Nanobody replacements against a bacterial RelE/ParE family toxin

The target is a type II toxin-antitoxin system RelE/ParE family toxin.

Target sequence: MPKLEFTNAALRDYKKLASAMIDRINRSIDGLETNPLPPGHRKFTAEETLYRVRVGDYRIIYDYHDGSDTLTVTRIRHRREVYR

Starting nanobody, numbered sequentially along the chain: QVQLVESGGGLVQAGGSLRLSCAASGSFSRFALVGWYRQAPGKQRDFLAVISSSGNTVYADSVKGRFTISRDNAKNTAYLQMNSLKVEDTAVYYCAAMRRGSSPGTYWGQGTQVTVSS

Predicted complex (target, then binder):
Amino acid sequence: MPKLEFTNAALRDYKKLASAMIDRINRSIDGLETNPLPPGHRKFTAEETLYRVRVGDYRIIYDYHDGSDTLTVTRIRHRREVYR
Amino acid sequence: QVQLVESGGGLVQAGGSLRLSCAASGSFSRFALVGWYRQAPGKQRDFLAVISSSGNTVYADSVKGRFTISRDNAKNTAYLQMNSLKVEDTAVYYCAAMRRGSSPGTYWGQGTQVTVSS
């Protein structure tokens, strides 16, 4: 079970989260510790180590390498911001 | 079952300081994130600060430079040092923690009242 880490950018994204979404987003992030590649995950980049999952109008972007002891949440972004 | 208990709230004059504590009961598992929020009457709960298990911190702009979040991982306790308090800081203050391991989830304290008088 990989150790859960957060980048500074992901921590900054928390201050923008709608208060109603905090519990749902945290529950989804916690689920990644037990299943890093859940149903509905998608590759975020051409490289296989950066992934995303959707929670309502938000996307959780994370870095996970197979066999790694670490899963790193890099961003938690509203879907309107993700194309950047 | 994990519970969070805030302490350190109270009445303080503007310009004063308070230090809030947030202690976990139950399991000794490490917090992945610990944060502080506040809610004034009739308003939504506002983000104030968050600290990760690695010690990285982020603050809301309204409190940056006045408030400092810290954590003592050995005691599973987080703190919010509040300096230069203003009347608009009056609210109920909540800690929240994202706990991992055998009892995962987001845990919220019951809140502690902070009242800043002019």
């Amino acid at each position: 079970m990989p150790k859960l880490e957060f980048t500074n950018a992901a921590l900054r994204d928390y201050k923008k989260l709608a208060s109603a979404m905090i519990d749902r987003i945290n529950r989804s992030i916690d689920g990644l510790e037990t299943n890093p590649l859940p149903p509905g995950h998608r590759k975020f980049t051409a490289e296989e180590t950066l992934y995303r999952v959707r929670v309502g109008d938000y996307r959780i972007i994370y870095d996970y390498h197979d066999g790694s002891d670490t899963l790193t949440v890099t961003r938690i972004r509203h879907r309107r911001e993700v194309y950047r | 079952q994990v519970q969070l208990v805030e302490s350190g709230g109270g009445l303080v004059q503007a310009g004063g300081s308070l230090r809030l504590s947030c202690a976990a009961s139950g399991s000794f598992s490490r917090f992945a994130l610990v944060g502080w929020y506040r809610q004034a009457p009739g308003k939504q709960r506002d983000f104030l600060a968050v600290i990760s298990s690695s010690g990285n911190t982020v603050y809301a702009d309204s409190v940056k430079g006045r408030f400092t979040i810290s954590r003592d991982n050995a005691k599973n306790t987080a703190y919010l040092q509040m300096n230069s308090l203003k009347v608009e800081d009056t609210a109920v203050y909540y800690c929240a923690a994202m706990r991992r391991g055998s009892s995962p989830g987001t845990y919220w304290g019951q809140g502690t009242q902070v009242t800043v008088s002019s």

All structures and binding effects here are predicted from modelled interfaces, not measured.

1. If N56Q is made in CDR2 of the starting design, would you call the result a stronger or weaker binder? Prediction: stronger. N56 only grazes target F6, N8 and L11. Glutamine, longer by a methylene, hydrogen-bonds to N8 and the backbone of F6 and packs against L11, so extra reach probably explains the gain. Binder L33 also picks up target L11 and binder F47 picks up target Y14, while binder S54 loses its hydrogen bond to target E5. This becomes the running best.

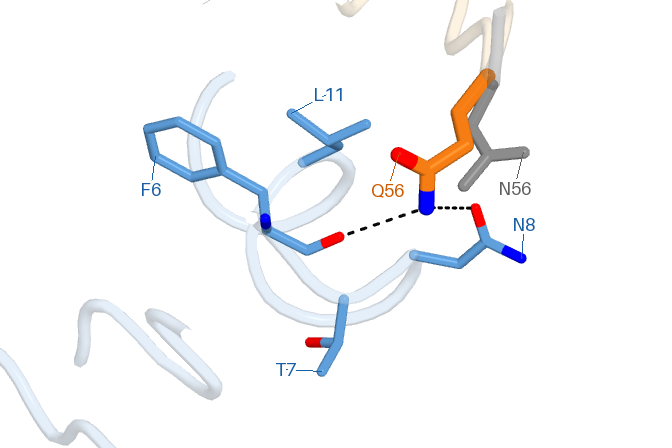
N56Q beside target F6, T7, N8 and L11, with the old side chain gray, the new one orange and the target's residues blue. Dashes in these pictures mark polar contacts in a single prediction; the text follows the consensus of the predictions, so the two can differ.

2. Relative to the running best, would L33M in CDR1 raise or lower binding? Prediction: lower it, most likely. L33 sits against a hydrophobic patch formed by target F6, on a strand, and L11 and Y14, on a helix. Methionine keeps F6 and Y14 but loses L11. It is similarly nonpolar, yet its flexible, unbranched chain seems to fit the patch less well. Leucine stays.

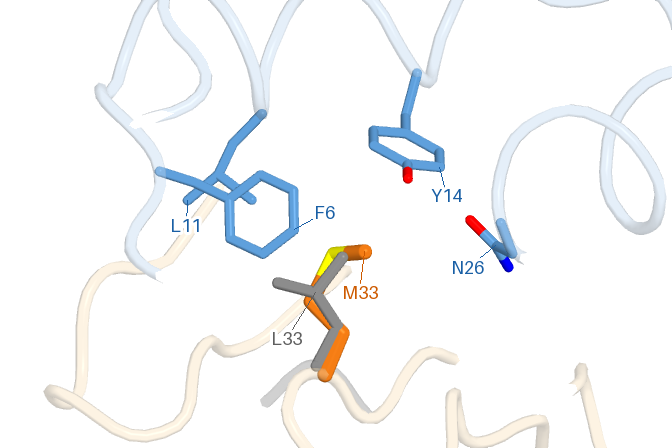
L33M with target F6, L11, Y14 and N26.

3. Does G101A in CDR3 impair binding? Prediction: no, binding is left about as it was. G101 makes only slight contact with target E33. Alanine packs against target M1 and E33 and forms backbone hydrogen bonds to D30 and E33, and binder T106 gains a hydrogen bond to target D23. However, binder M98 loses target D30, and binder R100 loses a salt bridge with target E33. Gains and losses may cancel, and glycine is kept.

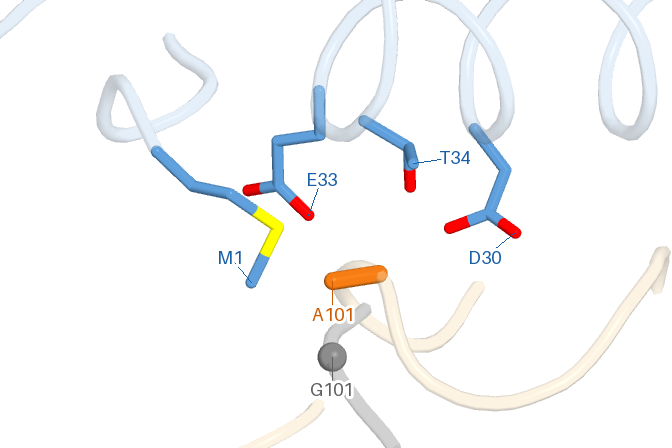
G101A with target M1, D30, E33 and T34.

4. Does T106L in CDR3 leave binding intact? Prediction: no, it impairs binding severely. T106 rests against target D23 and hydrogen-bonds to N26, both polar helix residues. With leucine, the complex cannot be modelled with confidence, so there are no new contacts to read. A larger side chain with no hydroxyl plausibly crowds this spot and leaves its polar groups without a partner. Threonine stays.

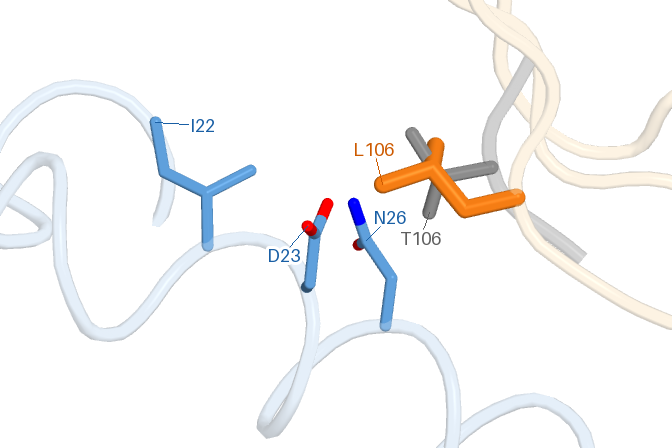
T106L with target I22, D23 and N26.

5. Could we make L33I without worrying about losing binding? Prediction: no, binding likely drops. Isoleucine touches target F6, L11 and Y14 just as leucine does, so the contacts do not explain the drop. It branches closer to the backbone, and together with the methionine result this suggests that exact shape matters here as well as hydrophobicity. L33 is retained.

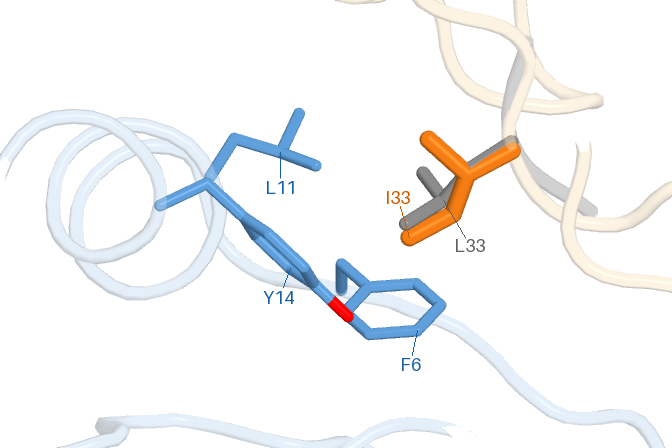
L33I with target F6, L11 and Y14.

6. Would P104Y in CDR3 give a stronger or weaker binder? Prediction: stronger. Proline merely brushes target D30, and tyrosine does little more, brushing R27 and D30. The new bonds appear nearby: binder S102 and the backbone of binder S103 hydrogen-bond to target D30, and binder T106 to target D23. Proline restricts the backbone, so removing it may let the loop settle against the target helix. The running best is now N56Q+P104Y.

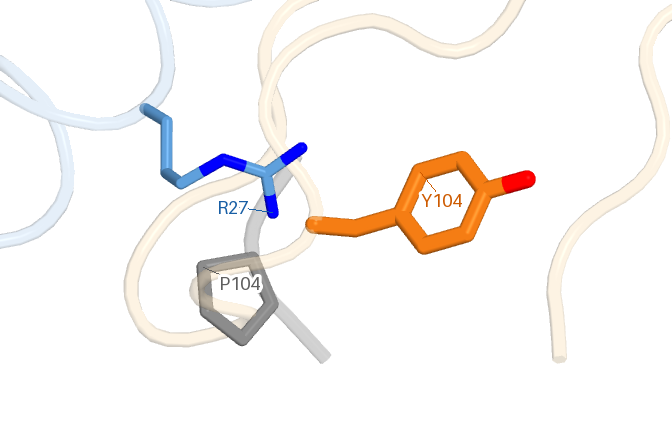
P104Y near target R27, with the old binder laid onto the new pose.

7. Would you expect S52R in CDR2 to raise or lower binding? Prediction: lower it, and by a lot. S52 has only a glancing contact with target L11, and the arginine variant yields no reliable binding pose. A residue that contributes little can still occupy a tight space. The likely trouble is a much larger side chain, here also charged, beside the target's hydrophobic patch. Serine stays.

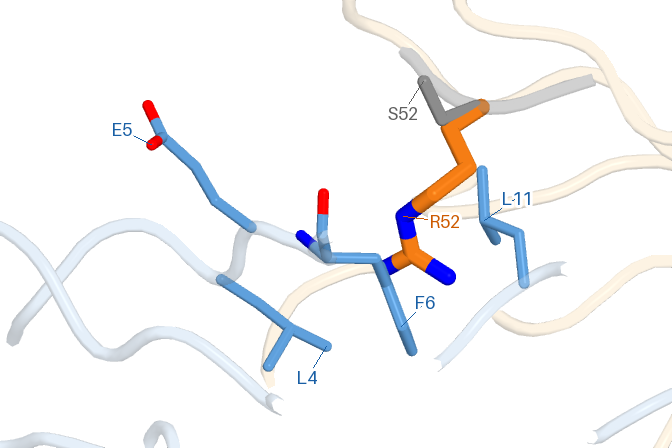
S52R laid onto the earlier design's pose, with target L4, E5, F6 and L11.

8. Does M98R in CDR3 impair binding? Prediction: yes, severely. M98 packs against target F6, N26 and I29, bridging a strand and a helix. With arginine, no trustworthy complex emerges. Although the acidic target residues D30 and E33 are close, the site itself is largely nonpolar and probably suits methionine far better than a polar, charged group. M98 is kept.

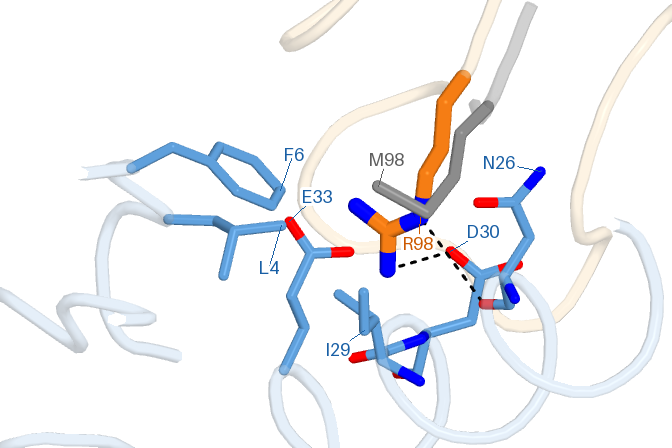
M98R with target L4, F6, N26, I29, D30 and E33.

9. Does Y104R leave binding intact? Prediction: yes, essentially untouched. Arginine, like tyrosine, only skims target R27 and D30. That such different side chains perform alike supports the idea that the gain in trial 6 comes from removing proline, with little owed to the aromatic ring. The running best keeps Y104.

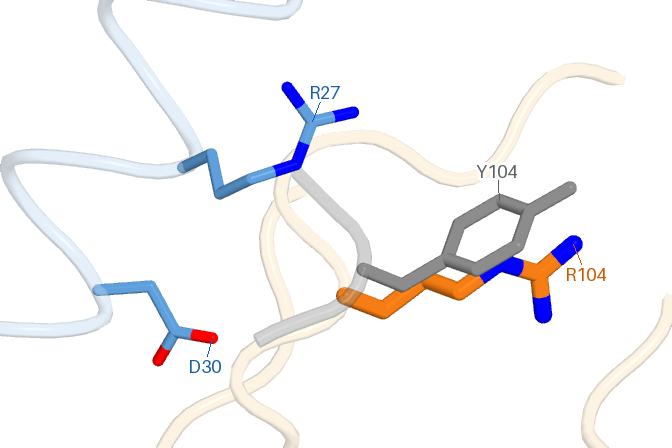
Y104R with target R27 and D30.

10. Could we make M98H without risk to binding? Prediction: no, binding likely drops sharply. Histidine keeps target N26 and adds D30, but gives up methionine's hydrophobic partners, F6 and I29. Elsewhere, binder F47, V50 and S102 lose their contacts with target Y14, L11 and D30 respectively, although binder Y59 gains a backbone hydrogen bond to target K15. As with arginine, a more polar side chain seems a poor substitute at this site. Methionine stays.

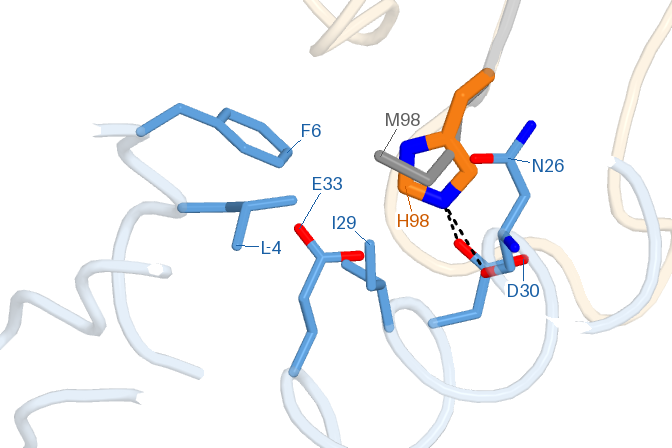
M98H with target L4, F6, N26, I29, D30 and E33.

11. If L33A is made, is the binder stronger or weaker? Prediction: much weaker. Leucine covers target F6, L11 and Y14, whereas the alanine variant cannot be placed on the target with confidence. A methyl group presumably leaves the patch unfilled. The larger methionine and isoleucine cost less, which suggests that nonpolar bulk is the first requirement and leucine's shape refines the fit. L33 remains.

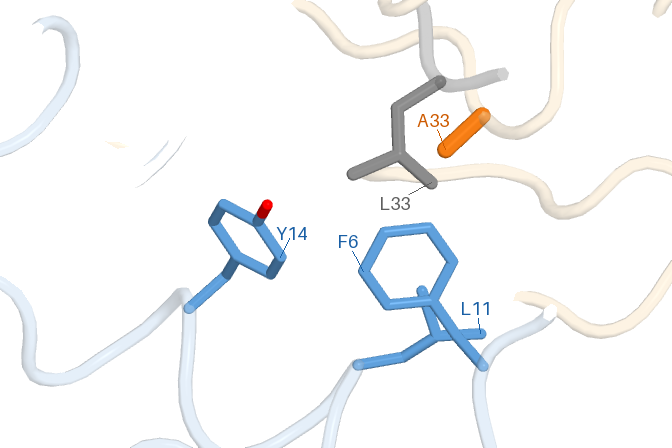
L33A with target F6, L11 and Y14.

12. Relative to the running best, would A32S in CDR1 raise or lower binding? Prediction: neither; it would likely leave binding unchanged. Alanine lies lightly against target L4 and F6, and serine against L4 alone. Binder R100 gains a hydrogen bond to the backbone of target M1, with no evident benefit. Either small side chain appears to fit, and alanine is kept.

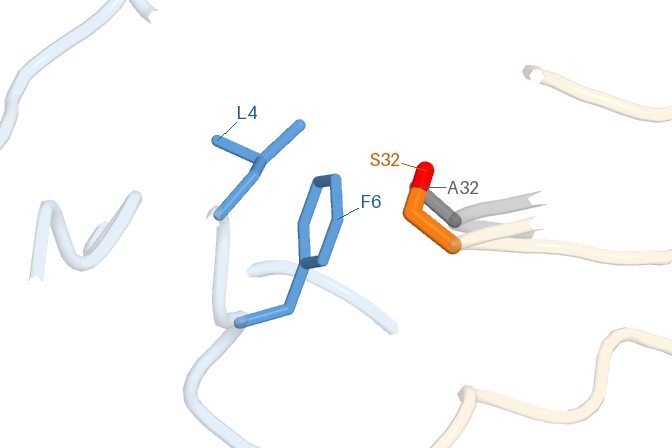
A32S with target L4 and F6.

13. Does T106S impair binding? Prediction: no, binding is left intact. Serine preserves threonine's hydrogen bonds to target D23 and N26 and also packs against D23. Set beside the leucine result, this suggests that a small side chain with a hydroxyl is what counts, and that threonine's methyl is dispensable. T106 stays in the running best.

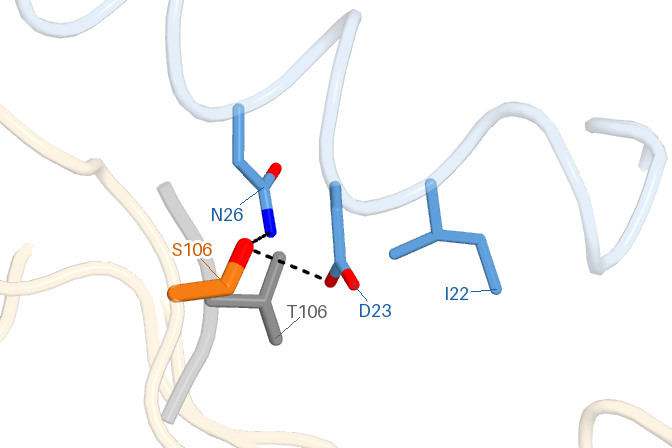
T106S with target I22, D23 and N26.

14. Does R99Q in CDR3 leave binding intact? Prediction: yes, it is about the same. Arginine and glutamine each make only marginal contact with target D30. One might expect arginine to pair with that aspartate, but no salt bridge is modelled, which may be why removing the charge costs nothing apparent. The replacement is not carried forward.

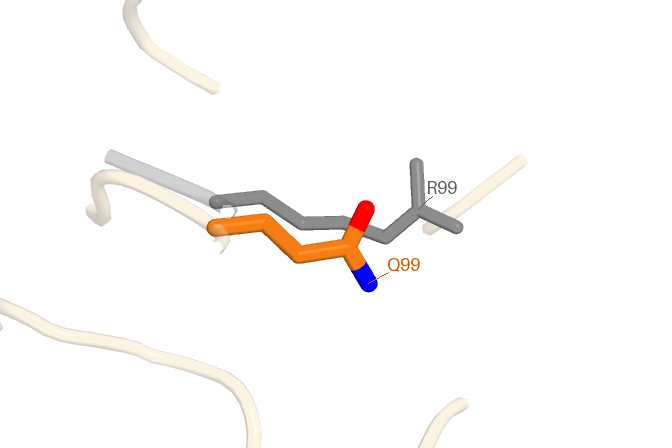
R99Q, with no target residue close enough to be drawn.

15. Could we make S53M in CDR2 without losing binding? Prediction: yes, binding should hold steady. Neither serine nor methionine has a consistent contact with the target, so the added nonpolar surface seems to go unused. Binder S102 loses its hydrogen bond to target D30, a hint that this bond is not essential. Serine is kept.

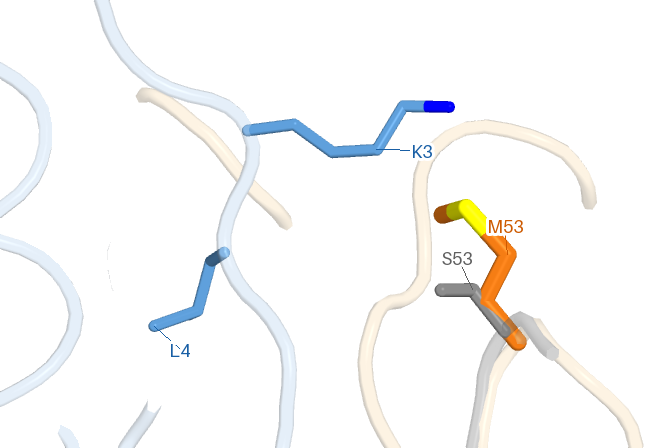
S53M with target K3 and L4.

16. Would you call the Y59T variant, altered in CDR2, a stronger or weaker binder? Prediction: neither; it is comparable to the running best. Tyrosine and threonine both just graze target K15. The hydrogen bond this position makes to K15 in some models uses its backbone, so the side chain probably matters little. Y59 stays.

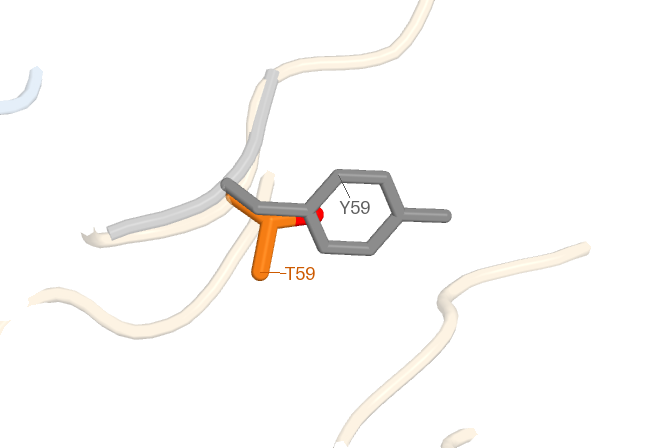
Y59T, with no target residue near enough to be shown.

17. Should G105S in CDR3 raise or lower binding? Prediction: lower it, most likely. Glycine barely meets target D23, N26 and R27. Serine hydrogen-bonds to the backbone of D23 and packs against N26 and R27, while binder S102 loses its bond to target D30. That same loss is tolerated in trial 15, so the contacts leave the outcome unexplained. Perhaps the loop needs glycine's small size or backbone freedom here. G105 is retained.

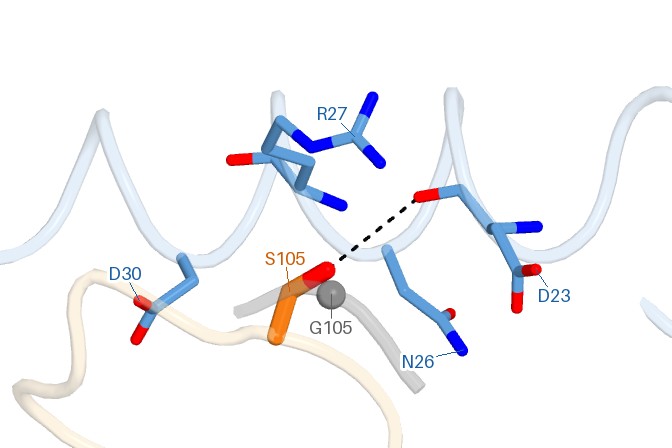
G105S with target D23, N26, R27 and D30.

18. Does S52L impair binding? Prediction: yes, severely. Serine's faint contact with target L11 might seem to invite a hydrophobic replacement, but leucine gives no dependable pose. Since charged arginine and nonpolar leucine fare equally badly, lack of room is the simplest inference, though loss of serine's hydroxyl could also matter. S52 stays.

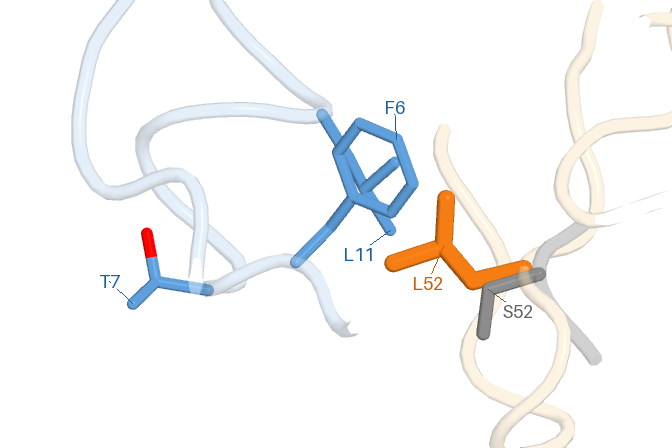
S52L laid onto the earlier design's pose, with target F6, T7 and L11.

19. Does R99G leave binding intact? Prediction: yes, and it improves it. Arginine only brushes target D30, and glycine lightly touches L4, D30 and E33. Binder A32 now packs against target L4, and binder R100 gains a backbone hydrogen bond to target D30. In exchange, binder M98 loses target F6, R100 loses its packing against target E33, and binder S102 loses a hydrogen bond to target D30. Because glutamine makes no difference here, the gain probably comes from glycine's small size or flexibility letting CDR3 reseat, and not from removing the charge. The replacement is carried forward.

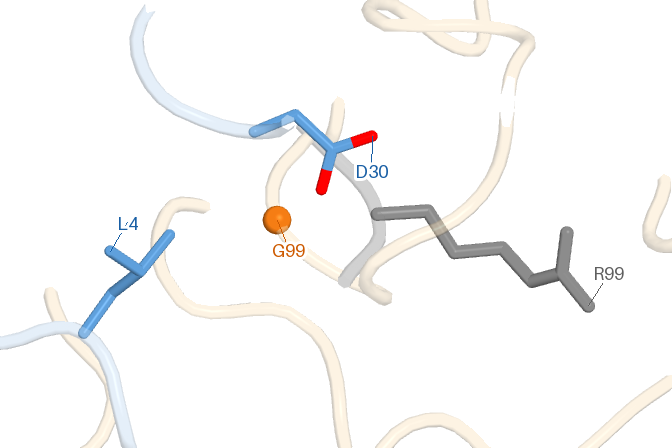
R99G with target L4 and D30.

The best design overall is N56Q+P104Y+R99G. It is predicted to bind far better than the starting nanobody, and its interface is modelled with confidence.

Final sequence: QVQLVESGGGLVQAGGSLRLSCAASGSFSRFALVGWYRQAPGKQRDFLAVISSSGQTVYADSVKGRFTISRDNAKNTAYLQMNSLKVEDTAVYYCAAMGRGSSYGTYWGQGTQVTVSS

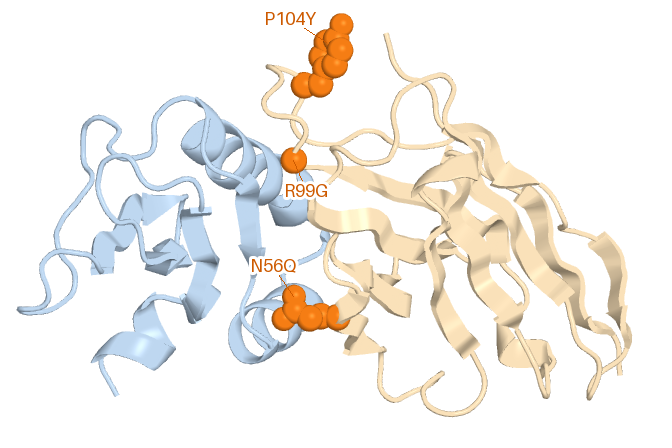
The whole final complex, with the target pale blue, the binder pale orange and the side chains that differ from the start as orange spheres.

So what does this target want from a binder? At its hydrophobic patch of F6, L11 and Y14, the predictions favor leucine at binder position 33 over methionine, isoleucine and especially alanine. They favor glutamine at 56, long enough to hydrogen-bond to target N8 and the F6 backbone, and a small serine at 52. Binder F47 and V58 pack along the same target helix, binder D61 forms a salt bridge with target K15, and binder Y37 packs against target I22, although no trial tests these positions.

Along the target helix bearing D23, N26, R27, I29 and D30, the predictions favor a flexible, nonpolar methionine at binder position 98 and a small hydroxyl side chain, threonine or serine, at 106. They also favor glycine at 99 and 105, and tyrosine or arginine over proline at 104. In the final model, much of CDR3 hydrogen-bonds through its backbone to target R27, D30 and E33, so the loop's shape seems to matter more there than its side chains. Binder positions 32, 53, 59 and 101 tolerate the replacements tried, without predicted gain.

The changes the predictions most strongly disfavor are bulky side chains at binder positions 52 and 106, arginine or histidine at 98, and shrinking L33 to alanine.